Q: A phenylalanine sits among leucines and isoleucines on one helical face of this target, a PadR family transcriptional regulator from Gemmatimonadales.

The target is: MPRASRPKSELLKGTLDMLILRSLTVQPMHGYAVATHIERLSAEVLTVEQGSLYPALERLLKRGLVTSRWRETPTGRRARYYTVTAAGRRHLGQEISSFDRVLMAIKAVMRQA

The starting binder, a 76-residue minibinder, is: SEADDREFLIFFGQSLAITAYKTYMDQGGTDPEALREVHAHVARFEEAVRRGASLDEMQEILREFGAFIRELKARA

Structure prediction before any mutation:
């Protein structure tokens, strides 16, 4: 079956992981809720596919930046809910500062060119 | 909360800015008009952050920035 056309990611590798962490600072969410939150806030600039989302969540779990537990949704279905950890909050803060420094450096180089 | 959403948009906008410059360089880094356009989008975003623009305005700015990046990637 041919794949439906979909927008390409507009972001650098690893940025999805940080956007997930940022979303989870609001409240615990299951994967679909995380994807919807990112898509809504990014004004649909981003489309978060399952093939990108769940590998990112697994990376965050393995690094101890999120935890998860199974819960019932309001509709009675079971879903895996993710919660950011204290380590996850600290890592997010460090990465935000890092992006700011990287952008400043890029701008300096580009203005000299 | 609104503060959380604002921090999301600031980080997302920084990521778009880095992506725009990388896209420009990946395409050769020799088109001064394209670079000026990248600078303009980055400056618009940064000015909105400094001024404390509304979340709606920041989202509109970033939607346009994302569209520009997509268009930039489509250039030969």
């Amino acid at each position: 079956m041919p794949r439906a056309s979909r927008p390409k990611s507009e972001l650098l590798k690893g940025t999805l992981d940080m956007l997930i962490l940022r979303s989870l600072t609001v409240q615990p969410m299951h994967g679909y809720a995380v994807a919807t939150h990112i898509e809504r806030l990014s004004a649909e600039v981003l489309t978060v596919e399952q093939g990108s989302l769940y590998p990112a969540l697994e990376r965050l779990l393995k690094r101890g930046l999120v935890t998860s537990r199974w819960r019932e949704t309001p509709t009675g279905r079971r879903a895996r809910y993710y919660t950011v950890t204290a380590a996850g909050r600290r890592h997010l803060g460090q990465e935000i500062s890092s992006f700011d420094r990287v952008l400043m450096a890029i701008k300096a180089v580009m203005r000299q060119a | 909360s609104e503060a959380d959403d604002r921090e999301f948009l600031i980080f997302f906008g920084q990521s778009l800015a880095i992506t725009a410059y990388k896209t420009y360089m990946d395409q050769g880094g020799t088109d001064p008009e394209a670079l000026r356009e990248v600078h303009a989008h980055v400056a618009r975003f940064e000015e909105a952050v400094r001024r404390g623009a509304s979340l709606d305005e920041m989202q509109e700015i970033l939607r346009e920035f994302g569209a520009f990046i997509r268009e930039l990637k489509a250039r030969a």

What kind of evidence do we have?

A: Every structure here is modelled and every outcome computed, not measured. Each mutation is in the binder and is judged against the reference, the best design so far.

Q: A76, the binder's last residue, has no steady target contact. Is A76Q bad news for binding?

A: It is predicted to be neither good nor bad. Glutamine finds no lasting partner either.

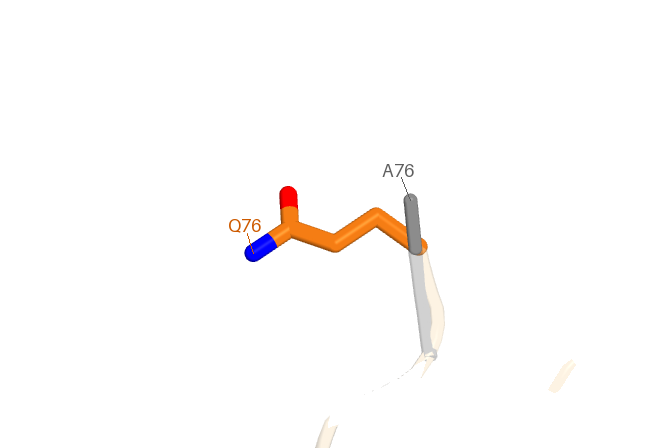
A76Q, with no target residue near enough to draw; close-ups show old side chains in gray, new ones in orange and target residues in blue. Throughout, dashed lines are the polar contacts of just the one model drawn; the discussion ignores those that don't recur across predictions.

Q: Q59, in the binder's third helix, hydrogen-bonds to the target's backbone at R40 and L41. Is Q59R a downgrade?

A: Yes, a large predicted downgrade. Arginine only grazes the target's L41 and A43, probably because it is too long to reproduce glutamine's hydrogen bonds.

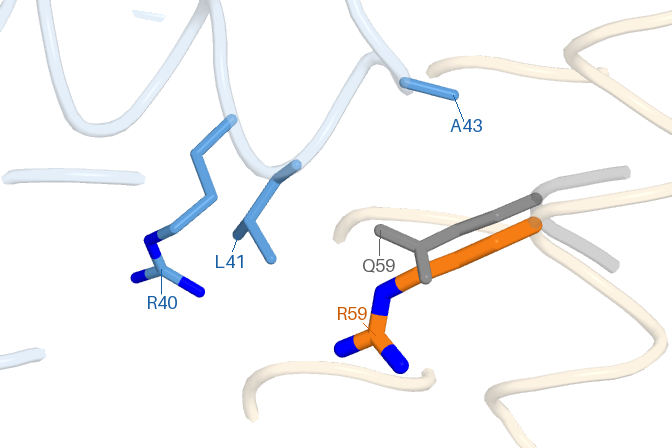
Q59R with target R40, L41 and A43.

Q: F8, in the first helix, rests against the target's L19, R22, I38 and L41. Does F8Y hold on as well?

A: No, it is predicted to hold less well. Tyrosine reaches the target's H37 and hydrogen-bonds to S23, but loses I38. The hydroxyl may pull the ring out of its hydrophobic seat.

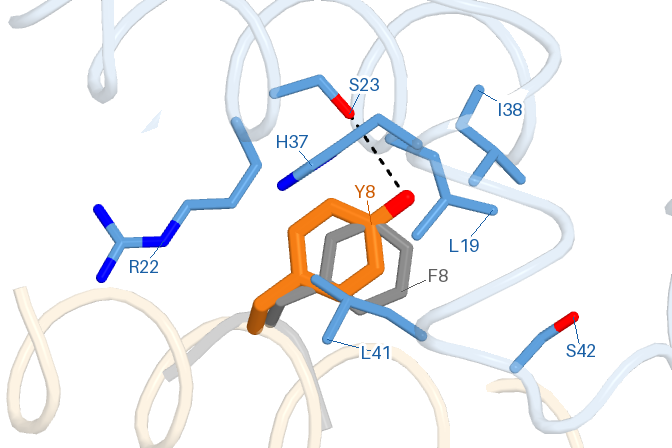
F8Y with target L19, R22, S23, H37, I38 and L41.

Q: F12 meets the target's L19, S42, V45 and L46. With F12T alone, would binding stay the same?

A: No, predicted binding falls sharply. Threonine keeps only L46 and is probably too small and polar to fill this hydrophobic space.

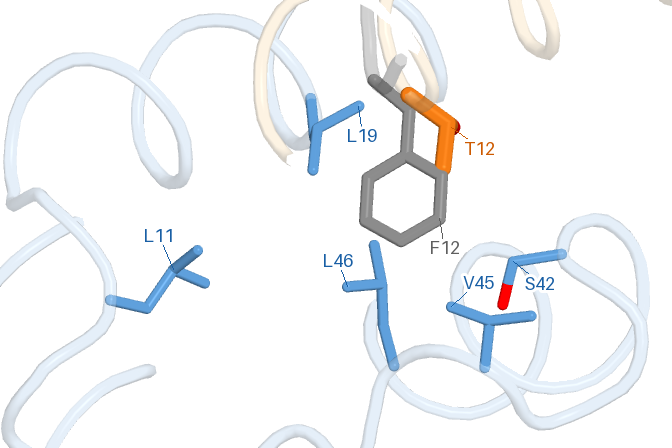
F12T with target L19, S42, V45 and L46.

Q: A17 touches the target's L103. Is A17W bad news?

A: Yes, very bad news in the prediction. Tryptophan reaches the target's L103 and K107, while the binder's I18 loses target V102. The bulky ring may wedge the helices apart.

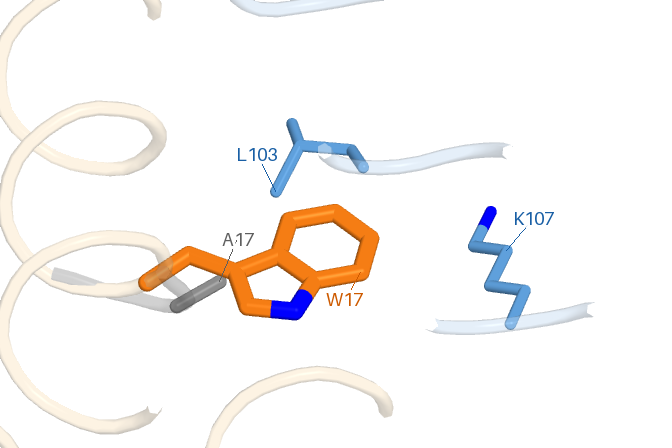
A17W with target L103 and K107.

Q: D5 lies against the target's L41, and the binder's E46 forms a salt bridge with target K107. Should D5E/E46G count as a downgrade?

A: Yes, a severe predicted one, and the model cannot place the binder reliably. Glycine removes the bridging charge and may loosen the second helix, but neither mutation can be blamed separately.

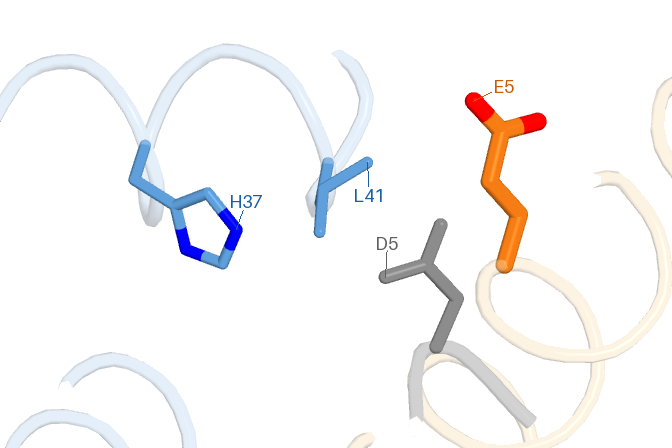
D5E, one mutation of the pair, with target H37 and L41.

Q: I18 sits against the target's F99, V102, L103 and I106. Does I18V keep its grip?

A: Yes, about as well by prediction. Valine gives up V102 but keeps the rest, so a slightly smaller branched side chain seems sufficient.

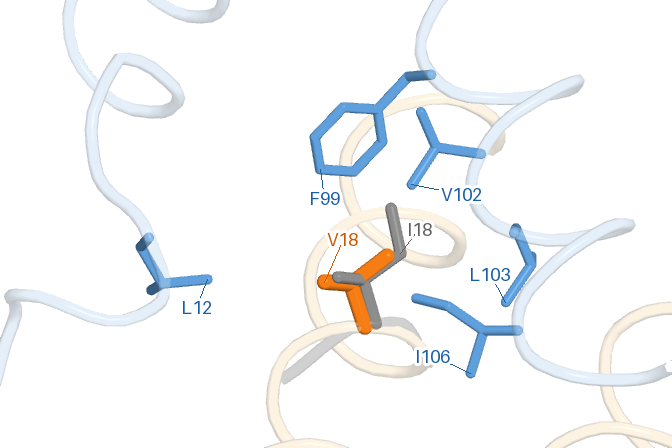
I18V with target F99, V102, L103 and I106.

Q: F11 covers the target's M18, L19, I96 and F99. If F11R were the only difference, would binding change?

A: Predicted binding stays about the same. Arginine keeps M18 and I96 and forms a salt bridge with target D100, while the binder's E7 loses its bridge to target R22. Gains and losses may cancel.

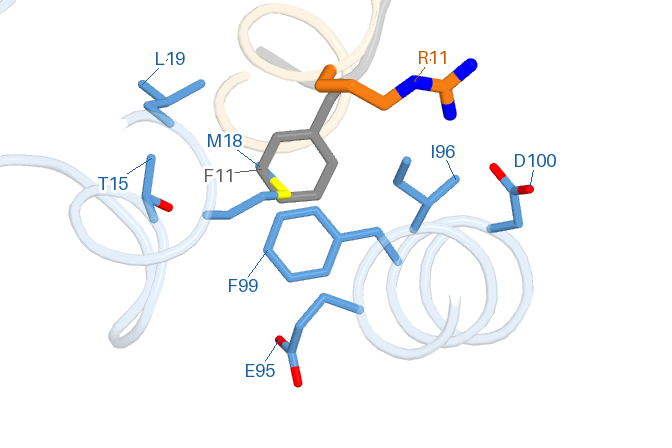
F11R with target M18, L19, I96, F99 and D100.

Q: At that same hydrophobic patch, is F11L bad news?

A: No, the prediction is good news, and F11L enters the reference. Leucine keeps the target's M18, L19 and F99 and trades I96 for R22. The ring appears dispensable, and a compact hydrophobic side chain may fit more comfortably.

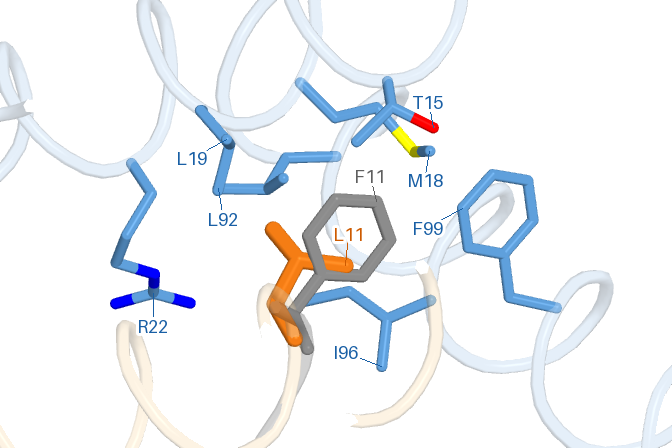
F11L with target M18, L19, R22, I96 and F99.

Q: In this reference, Q59 hydrogen-bonds to the backbone of target L41. Is Q59N a step down?

A: Yes, a large predicted drop. Asparagine touches the target's A43 but loses the hydrogen bond. Together with Q59R, this suggests the site needs an amide at glutamine's reach.

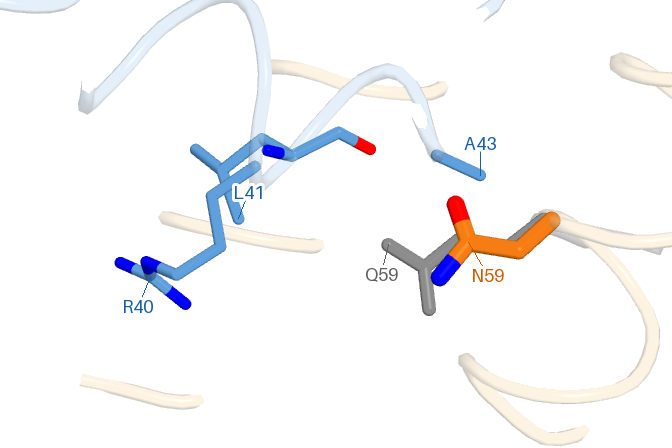
Q59N with target R40, L41 and A43.

Q: The binder's own A43, in its second helix, has no steady target contact. Does A43D hold on as well?

A: Yes, just as well in the model. Aspartate gains a salt bridge with target R111, but a pair at the rim, probably exposed to water, may add little.

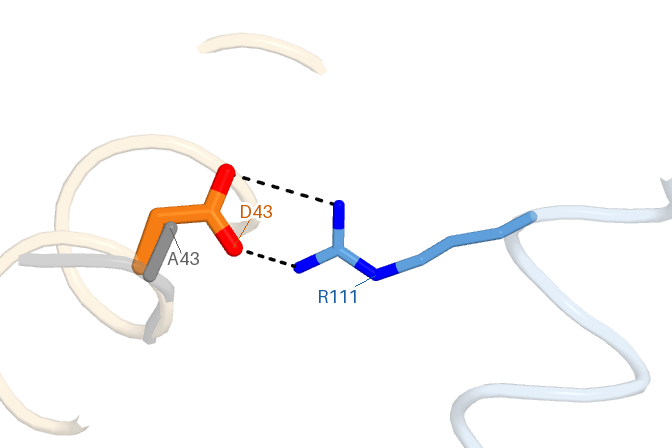
A43D with target R111.

Q: K73, near the binder's end, has no lasting partner on the target. Would K73R alone leave binding the same?

A: Yes, essentially the same by prediction. Arginine hydrogen-bonds to the backbone of target E10, in a loop that may be too mobile to reward it.

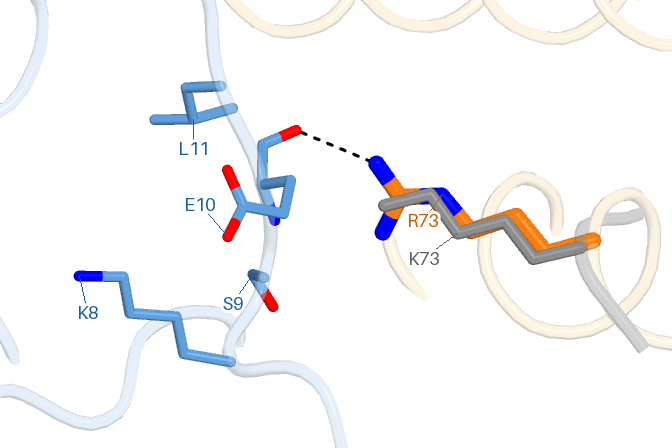
K73R with target K8, S9, E10 and L11.

Q: S15 lies against the target's T15. Is S15N bad news?

A: Yes, predicted binding weakens. Asparagine hydrogen-bonds to that threonine and also touches the target's L11, L12 and F99. Burying a larger polar group among these hydrophobic residues may cost more than the bond returns.

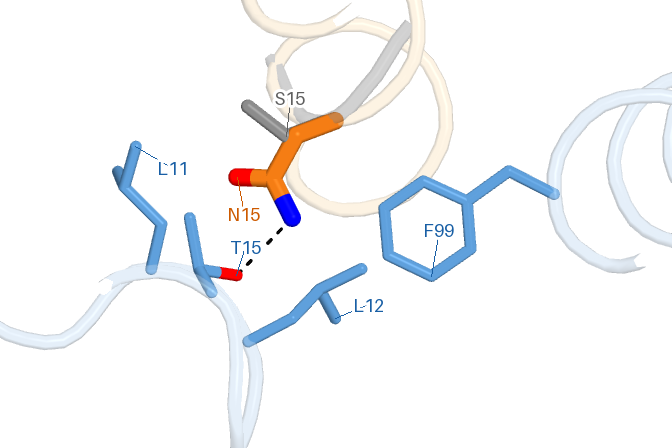
S15N with target L11, L12, T15 and F99.

Q: H39 only brushes the target's M110. Is H39E a downgrade?

A: No, it is predicted to be a lateral move. Glutamate brushes M110 just as lightly, so the position seems peripheral.

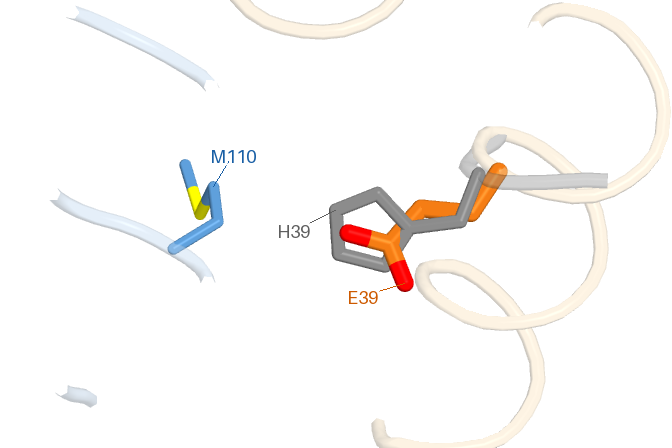
H39E with target M110.

Q: Q14 makes only glancing contact with the target's I96, F99 and D100. Does Q14K hold on as well?

A: Yes, and is predicted to hold better, so the reference becomes F11L/Q14K. Lysine lies against target D100 and forms a salt bridge with it, likely turning a loose contact into a useful charge pair beside the hydrophobic patch.

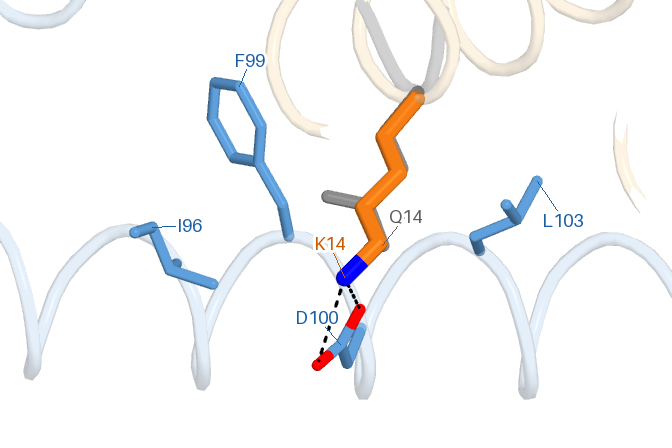
Q14K with target I96, F99, D100 and L103.

Q: E7 rests against the target's R22, while the binder's F65 has no steady target contact. Would E7K/F65M leave binding unchanged?

A: No, predicted binding increases, and both join the reference. K7 still lies against R22, now with like charges close together, and M65 has no steady target contact. The binder's S15 gains a hydrogen bond to target T15, and its T19 one to the backbone of target L12, while its R63 loses target A43. The mutated residues' own contacts don't explain the gain, and neither can take the credit alone.

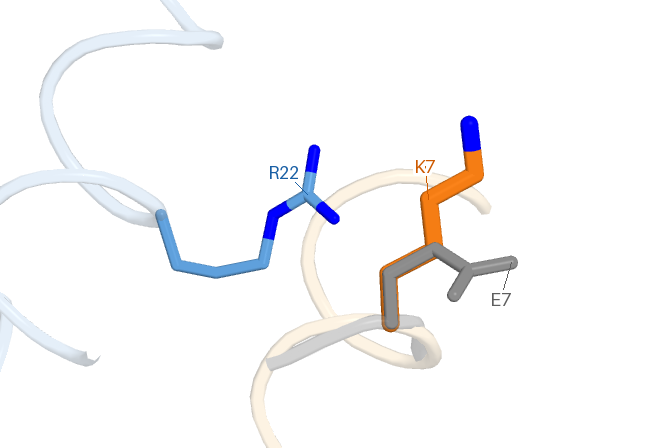
E7K, one mutation of the pair, with target R22.

Q: F8 still sits against the target's L19, R22, I38 and L41. Is F8I bad news?

A: Yes, it is predicted to be far worse. Isoleucine touches the target's R22, S23 and L41 but loses L19 and I38. Tyrosine also loses I38, so a plain aromatic ring seems to suit this pocket best.

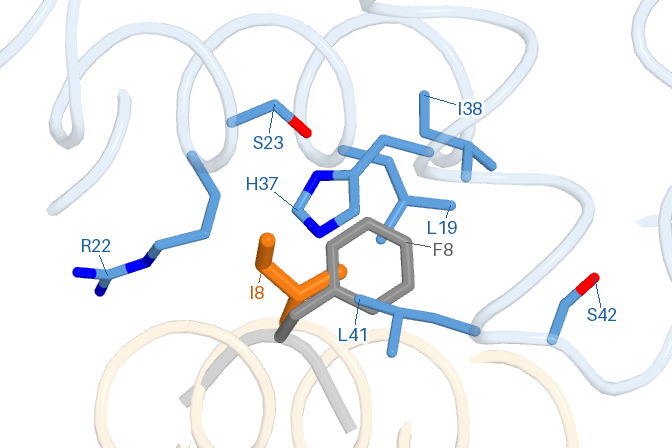
F8I with target L19, R22, S23, I38 and L41.

Q: Which design comes out best overall?

A: E7K/F11L/Q14K/F65M, which is predicted to bind far better than the start, with a confidently modelled interface.

Its sequence is: SEADDRKFLILFGKSLAITAYKTYMDQGGTDPEALREVHAHVARFEEAVRRGASLDEMQEILREMGAFIRELKARA

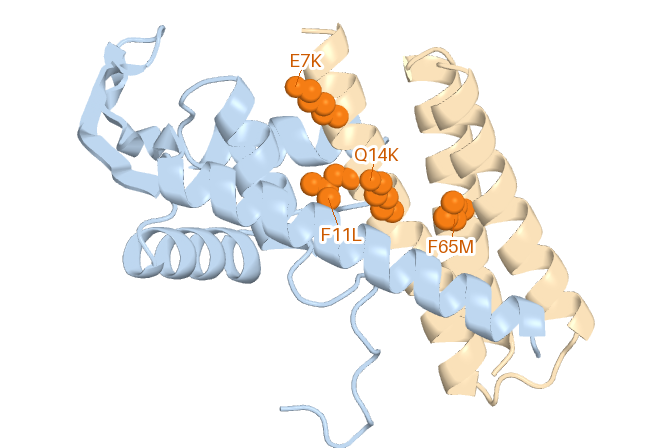
The final complex, with the target in pale blue, the binder in pale orange and side chains that differ from the start as orange spheres.

Q: What does this target want from a binder?

A: The predictions favor a first helix that lays hydrophobic side chains along the target. That means phenylalanine at binder position 8 against target L19 and I38, and another at 12 against target V45 and L46. Leucine suits position 11, and isoleucine or valine suits 18, both beside target F99. The binder's Y21, M25 and L35 cover the far end around target M110, though no mutation tests them.

Among polar contacts, the predictions favor glutamine at 59 for the backbone of target L41, and lysine at 14 for target D100. Keeping the binder's E46 opposite target K107 is prudent, although its role is not isolated, and K7 and M65 are supported only as a pair.

The models argue against enlarging the binder's small S15 and A17, shrinking F12, replacing F8 or altering the reach of Q59. New polar contacts at the rim, as from binder positions 43 and 73, bring no clear predicted gain.